# Reading an antibody interface on a Bacteroidales AraC-type domain, one mutant at a time

The target is an HTH araC/xylS-type domain-containing protein from Bacteroidales, possibly just one domain of it. Proteins of this family typically use helix-turn-helix motifs to bind DNA. The binder is an antibody Fv, a heavy variable domain (H:) paired with a light one (L:).

Target sequence: MSTKQLYRKIKQYLGITPVEFIRQIRLRKAAQLLEQKKFTVSEVMYMVGFSSPGYFSKCFATQFGCTPRSFLERPEC

Starting binder: VH: QVQLEQSGAEVKKPGSSVKVSCKASGPTSDDYWVSWVRQAPGQGLEWMGRIMPTLGAVNYAQKFQGRVTFTADKSTATSYMELRSLKSEDTAVYYCARADDYSRRNYLDVWGLGTTVTVSS VL: DIVMTQSPLSLPVIPGEPASISCRSSQSLLSPFFGQSLDWYLQKPGQSPQLLIYLVSNRASGVPDRFSGSGSGTDFTLTISRVEAEDVGVYYCLQLSGYYPGTFGGGTKLEIK

Modelled complex:
């Protein structure tokens, strides 16, 4: 199965693009790193491949229902 | 305590659009979700989606994807729901709702009184 | 989308007796980072909905202790230990997972016999 065929199947079955799927994985890793309480939001953002704080916060909130700062301060968000 | 004031009742023709407003009185400094929920006559509650005004983050229920748009004006603490291409089955009471003191929480403990939208030919 | 199925649709009760309302999700609501986003709402006749229970089992402010929530995964229950006349209305569960859009259950109408 080609990479292109795999991406089409992901879109078909998951309802999202491969870019969106990879972003969701990066955001899950960001949540894991924040949970460790060892890094700032900015540090985690760069570690998982984001460069815009506004975009990172928006994507994180869209996926998890709270901002990265809120998650770090109150994990029950 | 946060209170939510919604715009007045509307009567619309099929094919038109409606824009319902929801004004919050209370703290404006934090990230919070404003959720939109509708209820057709004699029917249950239907979650339409939500917006986080500070970031412009949105989630739309699949049923409304492409037909609804949420916007917000932070300077007036007002959120808007616009539903396009109205049909008679869009006749409902439309509610806005949010968490009382933290936009971070997903549950809805403050509700507007609802806006009745009637779609008739 | 996650489908929430409530039962029963209608629940006639005698005042003072217990009542139980079931809500089942089409997918597990367990989350690696959060509590389970399963809430219960009551809509009394002619009113906006009001929050009763959040995160499965936590009572909202001002909610009497005769209301309790329980469950995990896909099966959730709202229990009223002693129904009172003021409890009349339609009860809804809501899941609002951070990953998928929120969905309400179909509702359970609680009536006094």
């Amino acid at each position: 199965m080609s990479t292109k065929q795999l991406y089409r199947k992901i879109k078909q079955y998951l309802g999202i693009t491969p870019v969106e799927f990879i972003r969701q994985i990066r955001l899950r890793k960001a949540a894991q790193l924040l949970e460790q309480k060892k890094f700032t939001v900015s540090e985690v953002m760069y570690m998982v491949g984001f460069s815009s704080p506004g975009y990172f916060s928006k994507c994180f909130a869209t996926q998890f229902g709270c901002t990265p700062r809120s998650f770090l301060e109150r994990p029950e968000c | 305590q946060v209170q939510l004031e919604q715009s007045g009742a509307e009567v619309k023709k099929p094919g038109s659009s409606v824009k319902v407003s929801c004004k919050a009185s209370g703290p404006t400094s934090d990230d919070y979700w404003v959720s939109w929920v509708r209820q057709a006559p004699g029917q249950g509650l239907e979650w339409m989606g939500r917006i986080m005004p500070t970031l412009g983050a949105v989630n739309y229920a699949q049923k409304f994807q492409g037909r609804v748009t949420f916007t917000a004006d932070k300077s007036t603490a007002t959120s808007y729901m616009e539903l396009r291409s109205l049909k008679s089955e869009d006749t409902a009471v439309y509610y806005c709702a949010r968490a009382d003191d933290y936009s971070r929480r997903n549950y809805l403990d403050v509700w507007g009184l609802g806006t009745t939208v009637t779609v008739s030919s | 989308d996650i489908v929430m199925t409530q039962s029963p649709l209608s629940l006639p009760v005698i005042p003072g007796e217990p009542a139980s309302i079931s809500c089942r999700s089409s997918q597990s609501l367990l989350s690696p980072f959060f509590g389970q986003s399963l809430d219960w709402y009551l809509q009394k006749p002619g009113q906006s909905p009001q929050l009763l229970i959040y995160l499965v089992s936590n009572r909202a402010s001002g909610v009497p202790d005769r209301f309790s929530g329980s469950g995990s995964g896909t099966d959730f229950t709202l229990t009223i230990s002693r129904v009172e006349a003021e409890d009349v209305g339609v009860y809804y569960c809501l899941q609002l997972s951070g990953y998928y859009p929120g969905t309400f259950g179909g509702g359970t109408k609680l009536e006094i016999k």

Residues are numbered sequentially along each chain as shown, not by an antibody scheme. Both the complexes and the binding outcomes here are computer predictions; nothing was measured.

The site combines helix surface with loops. Its helices offer greasy side chains such as Phe64 and Phe71 beside polar ones such as Gln24 and Lys58, while the loops include Gly65, Thr67 and the stretch from Arg74 to Cys77. In the starting model, H:Trp33 packed against the target's Ala61 and Gly65, H:Leu55 lay on Ser57 and Lys58, and L:Phe33 and L:Phe34 covered the area around Phe71. L:Tyr99 held Gln24.

Each mutant below was built from the best design so far. The headings name the substitutions, so you can guess before reading on.

## H:N106T and L:Y99H

With H:N106T in CDR-H3 and L:Y99H in CDR-L3, predicted affinity diminished versus the best design so far, which stayed as it was. H:Asn106 had only grazed the target's Gly65 and Cys77, and threonine made no lasting contact. L:Tyr99 had more to lose: it hydrogen-bonded to and packed against Gln24, and its backbone paired with that of Gln63. Histidine kept only a light touch on Gln63. Losing the hold on Gln24 probably hurt, though the two substitutions were not separated.

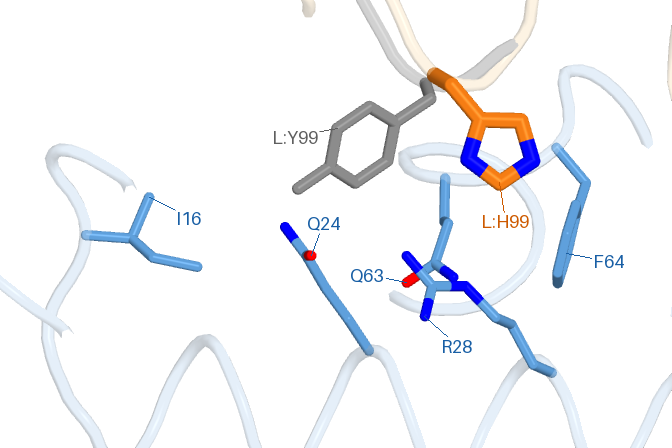
Close-up of L:Y99H beside the target's Ile16, Gln24, Arg28, Gln63 and Phe64, with the old side chain gray, the new one orange and the target's residues blue. Here and below, any dashes link polar atoms that lie close in one sampled model; the discussion ignores those that don't recur across predictions.

## H:V58L, H:Y102S and L:S97R

This mutant combined H:V58L in CDR-H2, H:Y102S in CDR-H3 and L:S97R in CDR-L3, and its engagement with the target was predicted to be enhanced. All three substitutions were carried forward. The contacts say little about why. Leucine at H:58 brushed the target's Thr62 just as valine had, H:Ser102 gave up a slight touch on Arg74, and neither serine nor arginine at L:97 made a steady contact in these models.

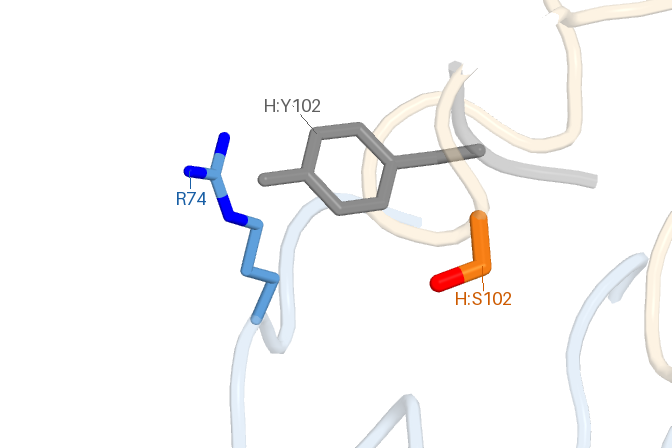
Close-up of H:Y102S beside the target's Arg74.

## H:D31E and H:L108M

In silico, the mutant with H:D31E in CDR-H1 and H:L108M in CDR-H3 had an affinity about on par with the best design so far, so neither change was kept. H:Asp31 had lightly touched the target's Thr67 and Ser70. Glutamate hydrogen-bonded to Thr67, packed against it and formed a salt bridge with Arg69. Opposite charges make that last contact sensible, yet it brought no predicted gain here. Position H:108 met no target residue before or after.

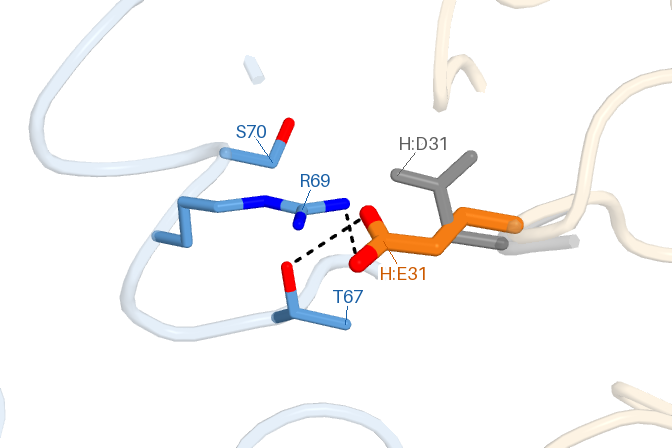
Close-up of H:D31E beside the target's Thr67, Arg69 and Ser70.

## H:L58Y, H:S103P and L:F34Q

For H:L58Y in CDR-H2, H:S103P in CDR-H3 and L:F34Q in CDR-L1, the predicted verdict was impairment, and a large one. The mutant was dropped. L:Phe34 had packed against the target's Phe64, Phe71 and Cys77. Glutamine held on to Phe64, even hydrogen-bonding to its backbone, but lost the other two. A polar side chain is likely a poor substitute for an aromatic ring in such greasy surroundings.

Tyrosine at H:58 still only skimmed Thr62, and H:Pro103 lightly met Gly65 and Ser70. Elsewhere, L:Phe33 gained packing on Phe64 and L:Tyr99 on Ile16, but H:Asn59 lost its hydrogen bond to the backbone of Thr62.

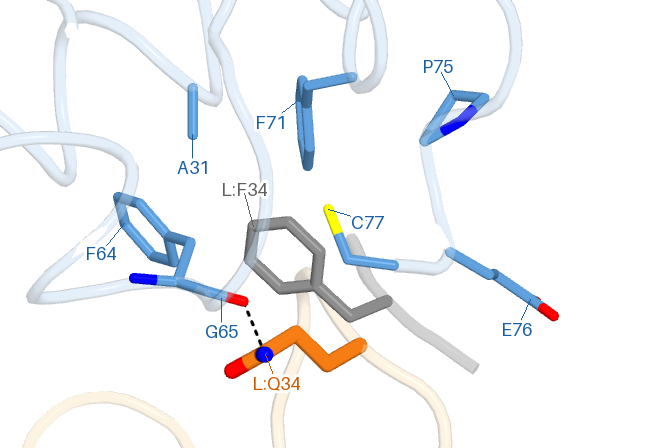
Close-up of L:F34Q beside the target's Ala31, Phe64, Gly65, Phe71, Pro75, Glu76 and Cys77.

## H:R50G, H:R105F, L:F33I and L:F34I

Next to the best design so far, the mutant with H:R50G in CDR-H2, H:R105F in CDR-H3, and L:F33I and L:F34I in CDR-L1 was predicted to bind the target far worse. It was not kept. L:Phe33 had packed on the target's Ala31, Gln32 and Phe71; isoleucine moved to Arg28, Phe64 and Phe71. At L:34, isoleucine kept Phe64 and Cys77 but lost Phe71.

On the heavy chain, H:Arg105 gave up a hydrogen bond to Ser70, with phenylalanine only skimming Gly65, and H:Gly50 lost a faint contact with Gly65. H:Asn59 again lost its bond to Thr62. Isoleucine is greasy but not aromatic, which may matter here, though four changes at once leave the cause open.

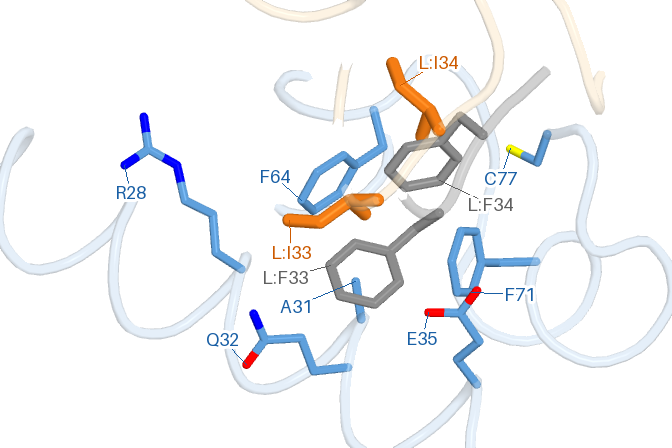
Close-up of L:F33I and L:F34I beside the target's Arg28, Ala31, Gln32, Glu35, Phe64, Phe71 and Cys77.

## H:T54S and L:L30G

Given H:T54S in CDR-H2 and L:L30G in CDR-L1, the mutant was expected to fall short of the best design so far, which remained in place. Neither position made steady contact with the target before or after, so the direct contacts do not explain the result. The differences were at unedited residues: H:Trp33 no longer packed on the target's Gly65 and H:Asn59 lost its bond to the backbone of Thr62, while L:Phe33 gained packing on Phe64.

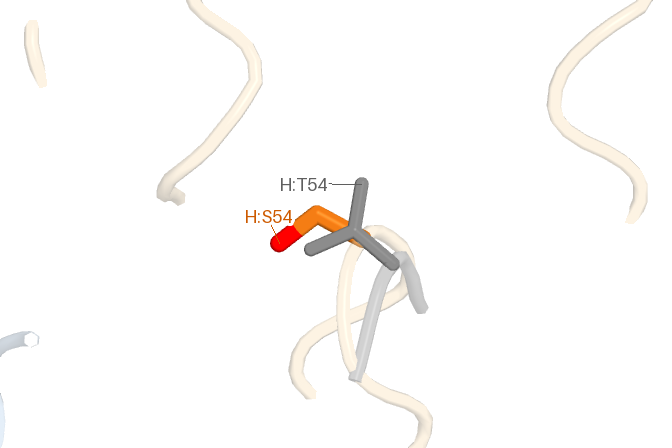
Close-up of H:T54S, with no target residue close enough to be drawn.

## H:W33V and H:G56Y

With H:W33V in CDR-H1 and H:G56Y in CDR-H2, predicted affinity diminished sharply versus the best design so far, and both changes were discarded. H:Trp33 had packed on the target's Ala61 and Gly65 while its side chain hydrogen-bonded to the backbone of Gly65. H:Gly56 had only grazed Lys58. The mutant's placement on the target was too uncertain to read new contacts from. Valine is much smaller than tryptophan and has no hydrogen-bonding group in its side chain, a likely part of the problem.

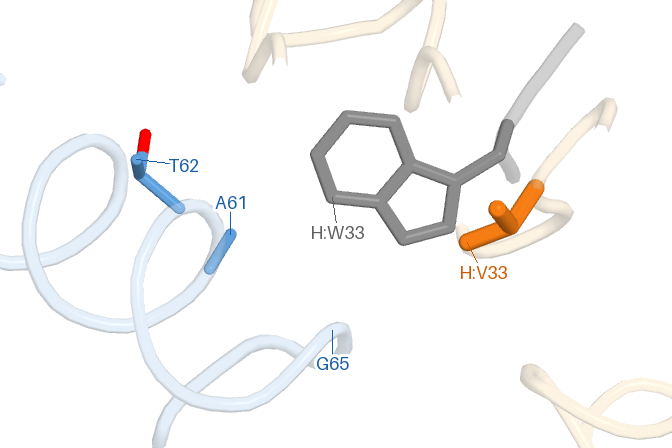
Close-up of H:W33V beside the target's Ala61, Thr62 and Gly65.

## H:M52Y, H:A57E, L:F33W and L:G98K

With H:M52Y and H:A57E in CDR-H2, L:F33W in CDR-L1 and L:G98K in CDR-L3, engagement with the target was predicted to be severely impaired. The best design so far was unchanged. There, H:Met52 packed on the target's Ala61, H:Ala57 brushed Lys58 and Thr62, L:Phe33 covered Ala31, Gln32 and Phe71, and L:Gly98 skimmed Thr62 and Gln63. No trustworthy pose replaced these contacts. All four new side chains are larger than the old ones, so crowding is a plausible cause, but no single change can be blamed.

## L:L30D and L:G35K

In silico, the affinity of the mutant with L:L30D and L:G35K, both in CDR-L1, declined greatly relative to the best design so far. Neither was retained. Position L:30 met nothing steady in either form. L:Gly35 had lightly touched the target's Glu76, and lysine, despite its opposite charge, lost even that.

The whole pose shifted. L:Phe33 left Gln32 and Phe71 for Phe21, and H:Asn59 lost its bond to Thr62. New hydrogen bonds from H:Asp31 to Thr67 and from the backbone of L:Pro32 to Arg28 did not rescue the prediction.

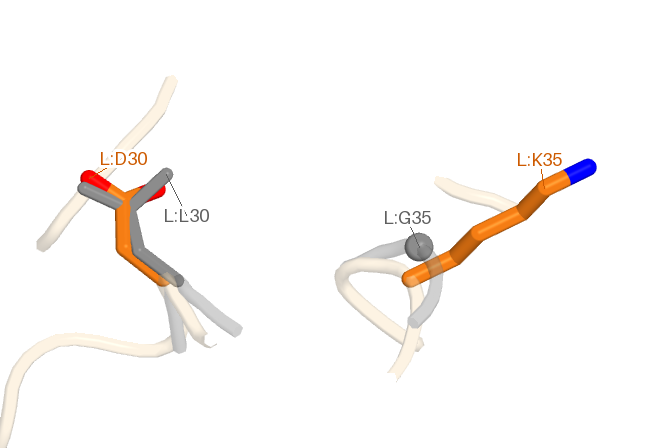
Close-up of L:G35K and L:L30D, with the old binder laid onto the new pose and no target residue close enough to be drawn.

## H:G56S and L:L55D

For H:G56S in CDR-H2 and L:L55D in CDR-L2, the predicted verdict was strong impairment, so the pair was set aside. Both original residues were at the edge of the interface, H:Gly56 grazing the target's Lys58 and L:Leu55 grazing Glu76. The model gave no dependable new arrangement. Aspartate would bring a negative charge towards the negative Glu76, which may have contributed.

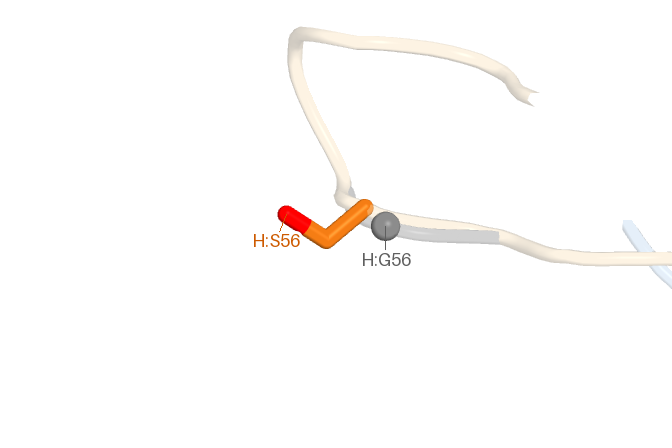
Close-up of H:G56S, with no target residue close enough to be drawn.

## H:G56D, H:A99G and L:G35K

Next to the best design so far, the mutant with H:G56D in CDR-H2, H:A99G in CDR-H3 and L:G35K in CDR-L1 was predicted to bind much worse, and it was left behind. H:Asp56 still only brushed the target's Lys58, H:99 had no contact to change, and lysine at L:35 again lost the touch on Glu76.

The pose moved here too: L:Phe33 left Gln32 for Phe21, H:Leu55 came off Lys58 while H:Ala57 packed onto it, and H:Asn59 lost its bond to Thr62. The backbone of L:Pro32 gained a bond to Arg28. L:G35K is common to both shifted mutants, which makes it a suspect but not a proven cause.

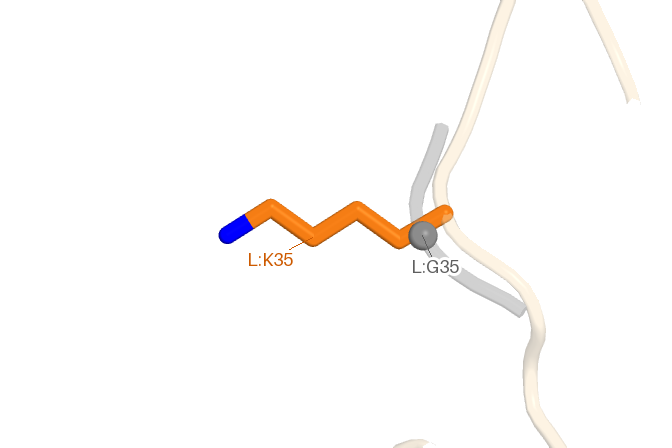
Close-up of L:G35K, with the old binder laid onto the new pose and no target residue close enough to be drawn.

## H:D31N, H:W33Y, H:A57Y and H:S103M

Given H:D31N and H:W33Y in CDR-H1, H:A57Y in CDR-H2 and H:S103M in CDR-H3, the mutant was expected to fall far short of the best design so far. None of the four was kept. H:Trp33 was the main contact at stake, with its packing on the target's Ala61 and Gly65 and its bond to the Gly65 backbone. H:Asp31 and H:Ala57 had made light touches, and H:Ser103 none. The new pose was unreliable. Tyrosine is aromatic but smaller than tryptophan, so it may not have filled the same space.

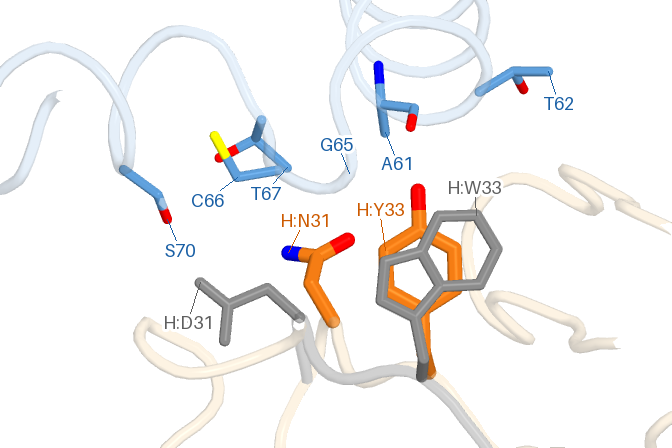
Close-up of H:D31N and H:W33Y, laid onto the earlier design's pose, beside the target's Ala61, Thr62, Gly65, Cys66, Thr67 and Ser70.

## H:S103R and L:F33E

With H:S103R in CDR-H3 and L:F33E in CDR-L1, predicted affinity diminished heavily versus the best design so far, which carried on unchanged. H:Ser103 had no steady contact, whereas L:Phe33 packed on the target's Ala31, Gln32 and Phe71. The model could not place the mutant with confidence. Glutamate swaps a greasy ring for a negative charge, probably a bad trade beside Ala31 and Phe71.

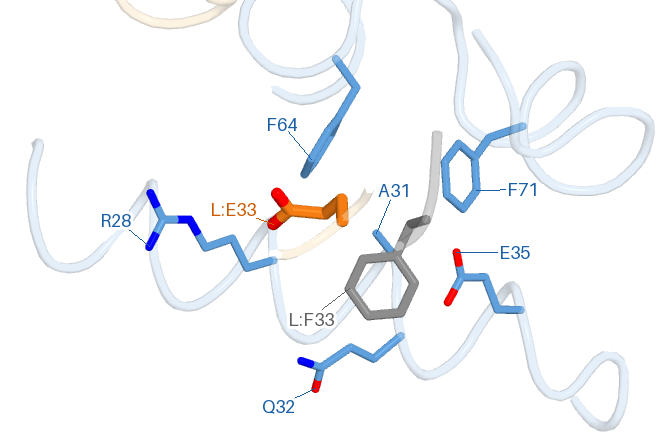
Close-up of L:F33E beside the target's Arg28, Ala31, Gln32, Glu35, Phe64 and Phe71.

## H:L55Q, H:R105W, H:Y107G and L:G98L

With H:L55Q in CDR-H2, H:R105W and H:Y107G in CDR-H3, and L:G98L in CDR-L3, engagement with the target was predicted to be badly impaired. The mutant was rejected. H:Leu55 had packed on the target's Ser57 and Lys58, and H:Arg105 had hydrogen-bonded to Ser70. H:Tyr107 grazed Cys77, and L:Gly98 touched Thr62 and Gln63. No new contacts could be read reliably. Exchanging leucine for a polar side chain and arginine for an uncharged ring may both have cost something.

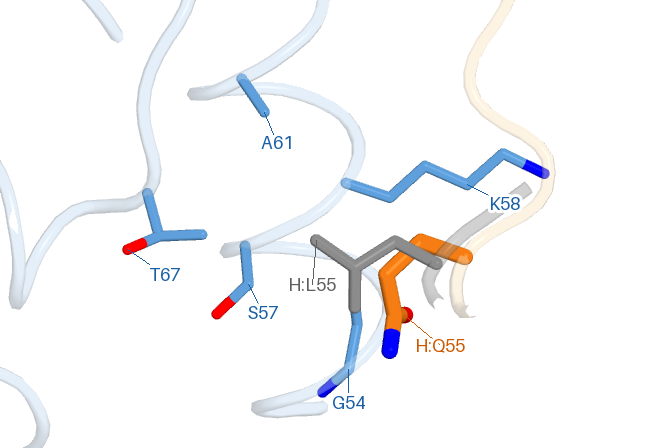
Close-up of H:L55Q, laid onto the earlier design's pose, beside the target's Gly54, Ser57, Lys58, Ala61 and Thr67.

## H:D31E and L:Y100P

In silico, the affinity of the mutant with H:D31E in CDR-H1 and L:Y100P in CDR-L3 improved over the best design so far, and both substitutions were carried forward. H:Asp31 had only brushed the target's Thr67 and Ser70; glutamate hydrogen-bonded to both and packed on Thr67. Its longer side chain may explain the firmer hold. L:100 made no steady contact either way, and the neighboring L:Tyr99 lost its backbone pairing with Gln63. Since H:D31E had earlier come out about even alongside H:L108M, the gain cannot be assigned to it alone.

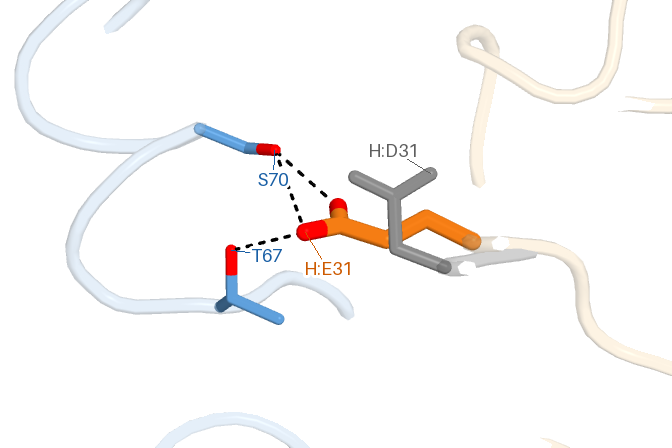
Close-up of H:D31E beside the target's Thr67 and Ser70.

## H:E31N, H:W33N, H:R105V and L:F34Y

For H:E31N and H:W33N in CDR-H1, H:R105V in CDR-H3 and L:F34Y in CDR-L1, the predicted verdict was severe impairment. The best design so far held its place. At stake were H:Glu31's bonds to the target's Thr67 and Ser70, H:Trp33's contacts with Ala61 and Gly65, and L:Phe34's packing on Phe64 and Cys77. H:Arg105 sat near the like-charged Arg74, so its removal might have looked harmless. The resulting pose was not dependable. Asparagine is far smaller than tryptophan and lacks its aromatic surface, a probable loss, but the four effects are tangled.

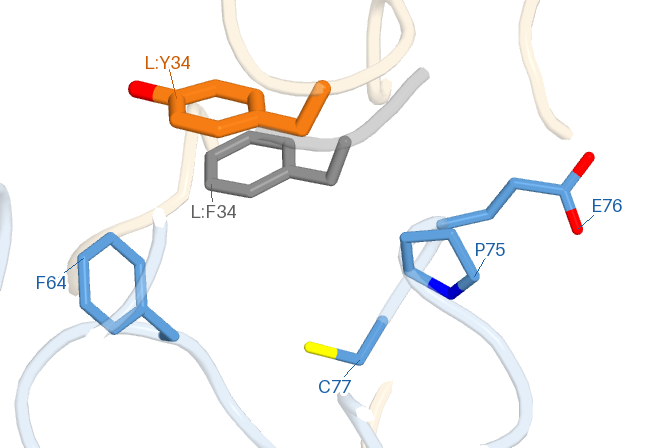
Close-up of L:F34Y, laid onto the earlier design's pose, beside the target's Phe64, Pro75, Glu76 and Cys77.

## H:T54S, H:Y107A, H:L108M and L:L96N

Next to the best design so far, the mutant with H:T54S in CDR-H2, H:Y107A and H:L108M in CDR-H3, and L:L96N in CDR-L3 was predicted to bind the target better. All four were carried forward. None of these positions touched the target steadily before or after, so any benefit was indirect. In the new model L:Phe34 also packed on Ala31 and Phe60, and the backbones of L:Gly35 and Glu76 formed a hydrogen bond. How the substitutions led there is not clear from the contacts.

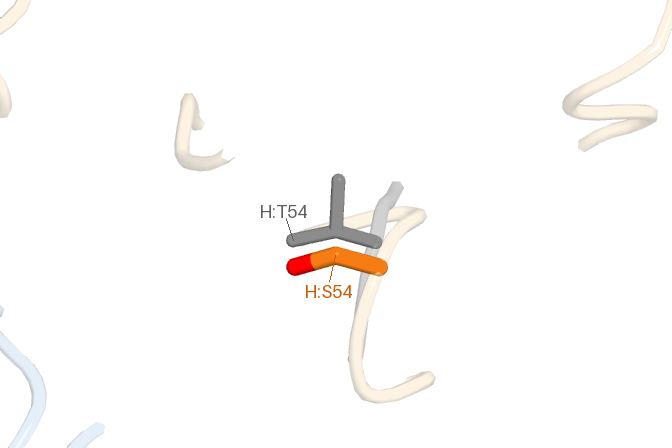
Close-up of H:T54S, with no target residue close enough to be drawn.

## H:L55A, H:S102N, H:S103T and L:Y99P

Given H:L55A in CDR-H2, H:S102N and H:S103T in CDR-H3, and L:Y99P in CDR-L3, the mutant was expected to fall short of the best design so far, and it was not adopted. Alanine at H:55 reduced firm packing on the target's Ser57 and Lys58 to light touches there and on Thr67. L:Pro99 lost Ile16, Gln24 and the backbone pairing with Gln63, keeping only a faint contact with Gln63. The H:102 and H:103 changes still just brushed Arg74.

L:Phe34 also came off Ala31 and Phe60, and L:Gly35 lost its bond to Glu76. H:Glu31 gained a bond to the backbone of Thr67 and H:Ala57 packed on Ala61. Smaller side chains at H:55 and L:99 probably gave up useful surface.

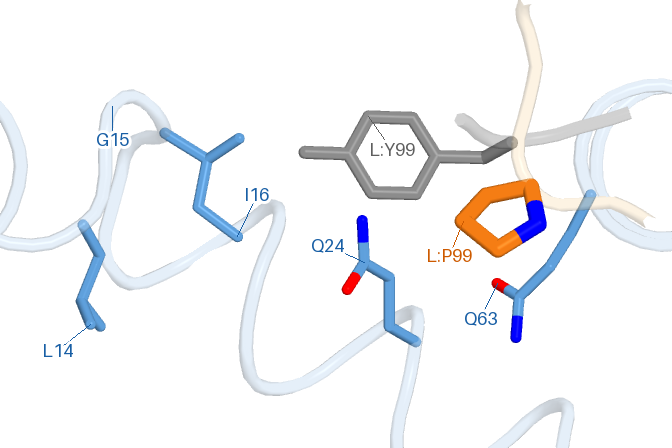
Close-up of L:Y99P beside the target's Leu14, Gly15, Ile16, Gln24 and Gln63.

## The design that came out on top

The overall best was the mutant that brought in H:T54S, H:Y107A, H:L108M and L:L96N, on top of the earlier H:V58L, H:Y102S, L:S97R, H:D31E and L:Y100P. It was predicted to bind far better than the starting design.

Final binder: VH: QVQLEQSGAEVKKPGSSVKVSCKASGPTSDEYWVSWVRQAPGQGLEWMGRIMPSLGALNYAQKFQGRVTFTADKSTATSYMELRSLKSEDTAVYYCARADDSSRRNAMDVWGLGTTVTVSS VL: DIVMTQSPLSLPVIPGEPASISCRSSQSLLSPFFGQSLDWYLQKPGQSPQLLIYLVSNRASGVPDRFSGSGSGTDFTLTISRVEAEDVGVYYCLQNRGYPPGTFGGGTKLEIK

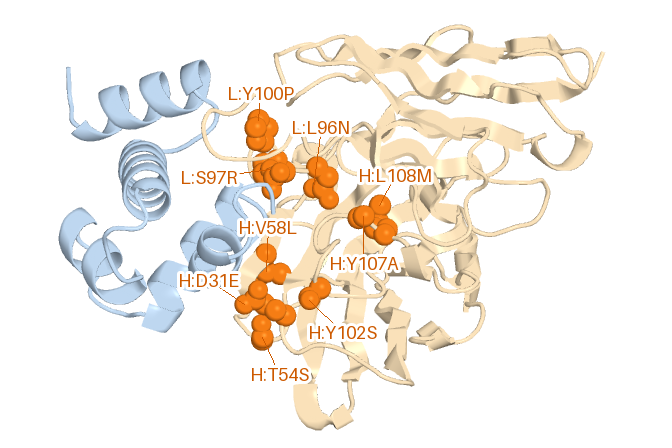
The whole final complex, with the target pale blue, the binder pale orange and the side chains that differ from the start shown as orange spheres.

## What this target wants from a binder

Every mutant carried at least two substitutions, so these lessons are what the predictions favor, not proof about single residues.

The predictions favor aromatic side chains at the core. H:Trp33 sits on the target's Ala61 and Gly65, and valine, tyrosine and asparagine there all appeared in mutants that fared far worse. Phenylalanine looks best at L:33 and L:34, facing Ala31, Phe64, Phe71 and Cys77. Polar, charged, aliphatic and even other aromatic replacements at these two positions all came with large predicted losses. Tyrosine suits L:99, where it reaches Ile16 and Gln24; histidine and proline both came with weaker predicted binding.

Around that core, leucine at H:55 covers Ser57 and Lys58, and H:Asn59 bonds to the backbone of Thr62. Glutamate at H:31 can bond to Thr67 and Ser70, with predictions ranging from no change to a gain. H:Arg105 bonds to Ser70 despite the nearby Arg74, and its uncharged replacements all sat in failing mutants. In the final model, L:Arg97 bonds to the backbones of Phe64 and Cys77, though it showed no steady contact when introduced.

The predictions advise against lysine at L:35, which twice accompanied a shifted pose, and against replacing glycine at H:56, although other changes were always present. Positions away from the target are freer, but not neutral: changes there accompanied both gains and losses that the contacts do not explain.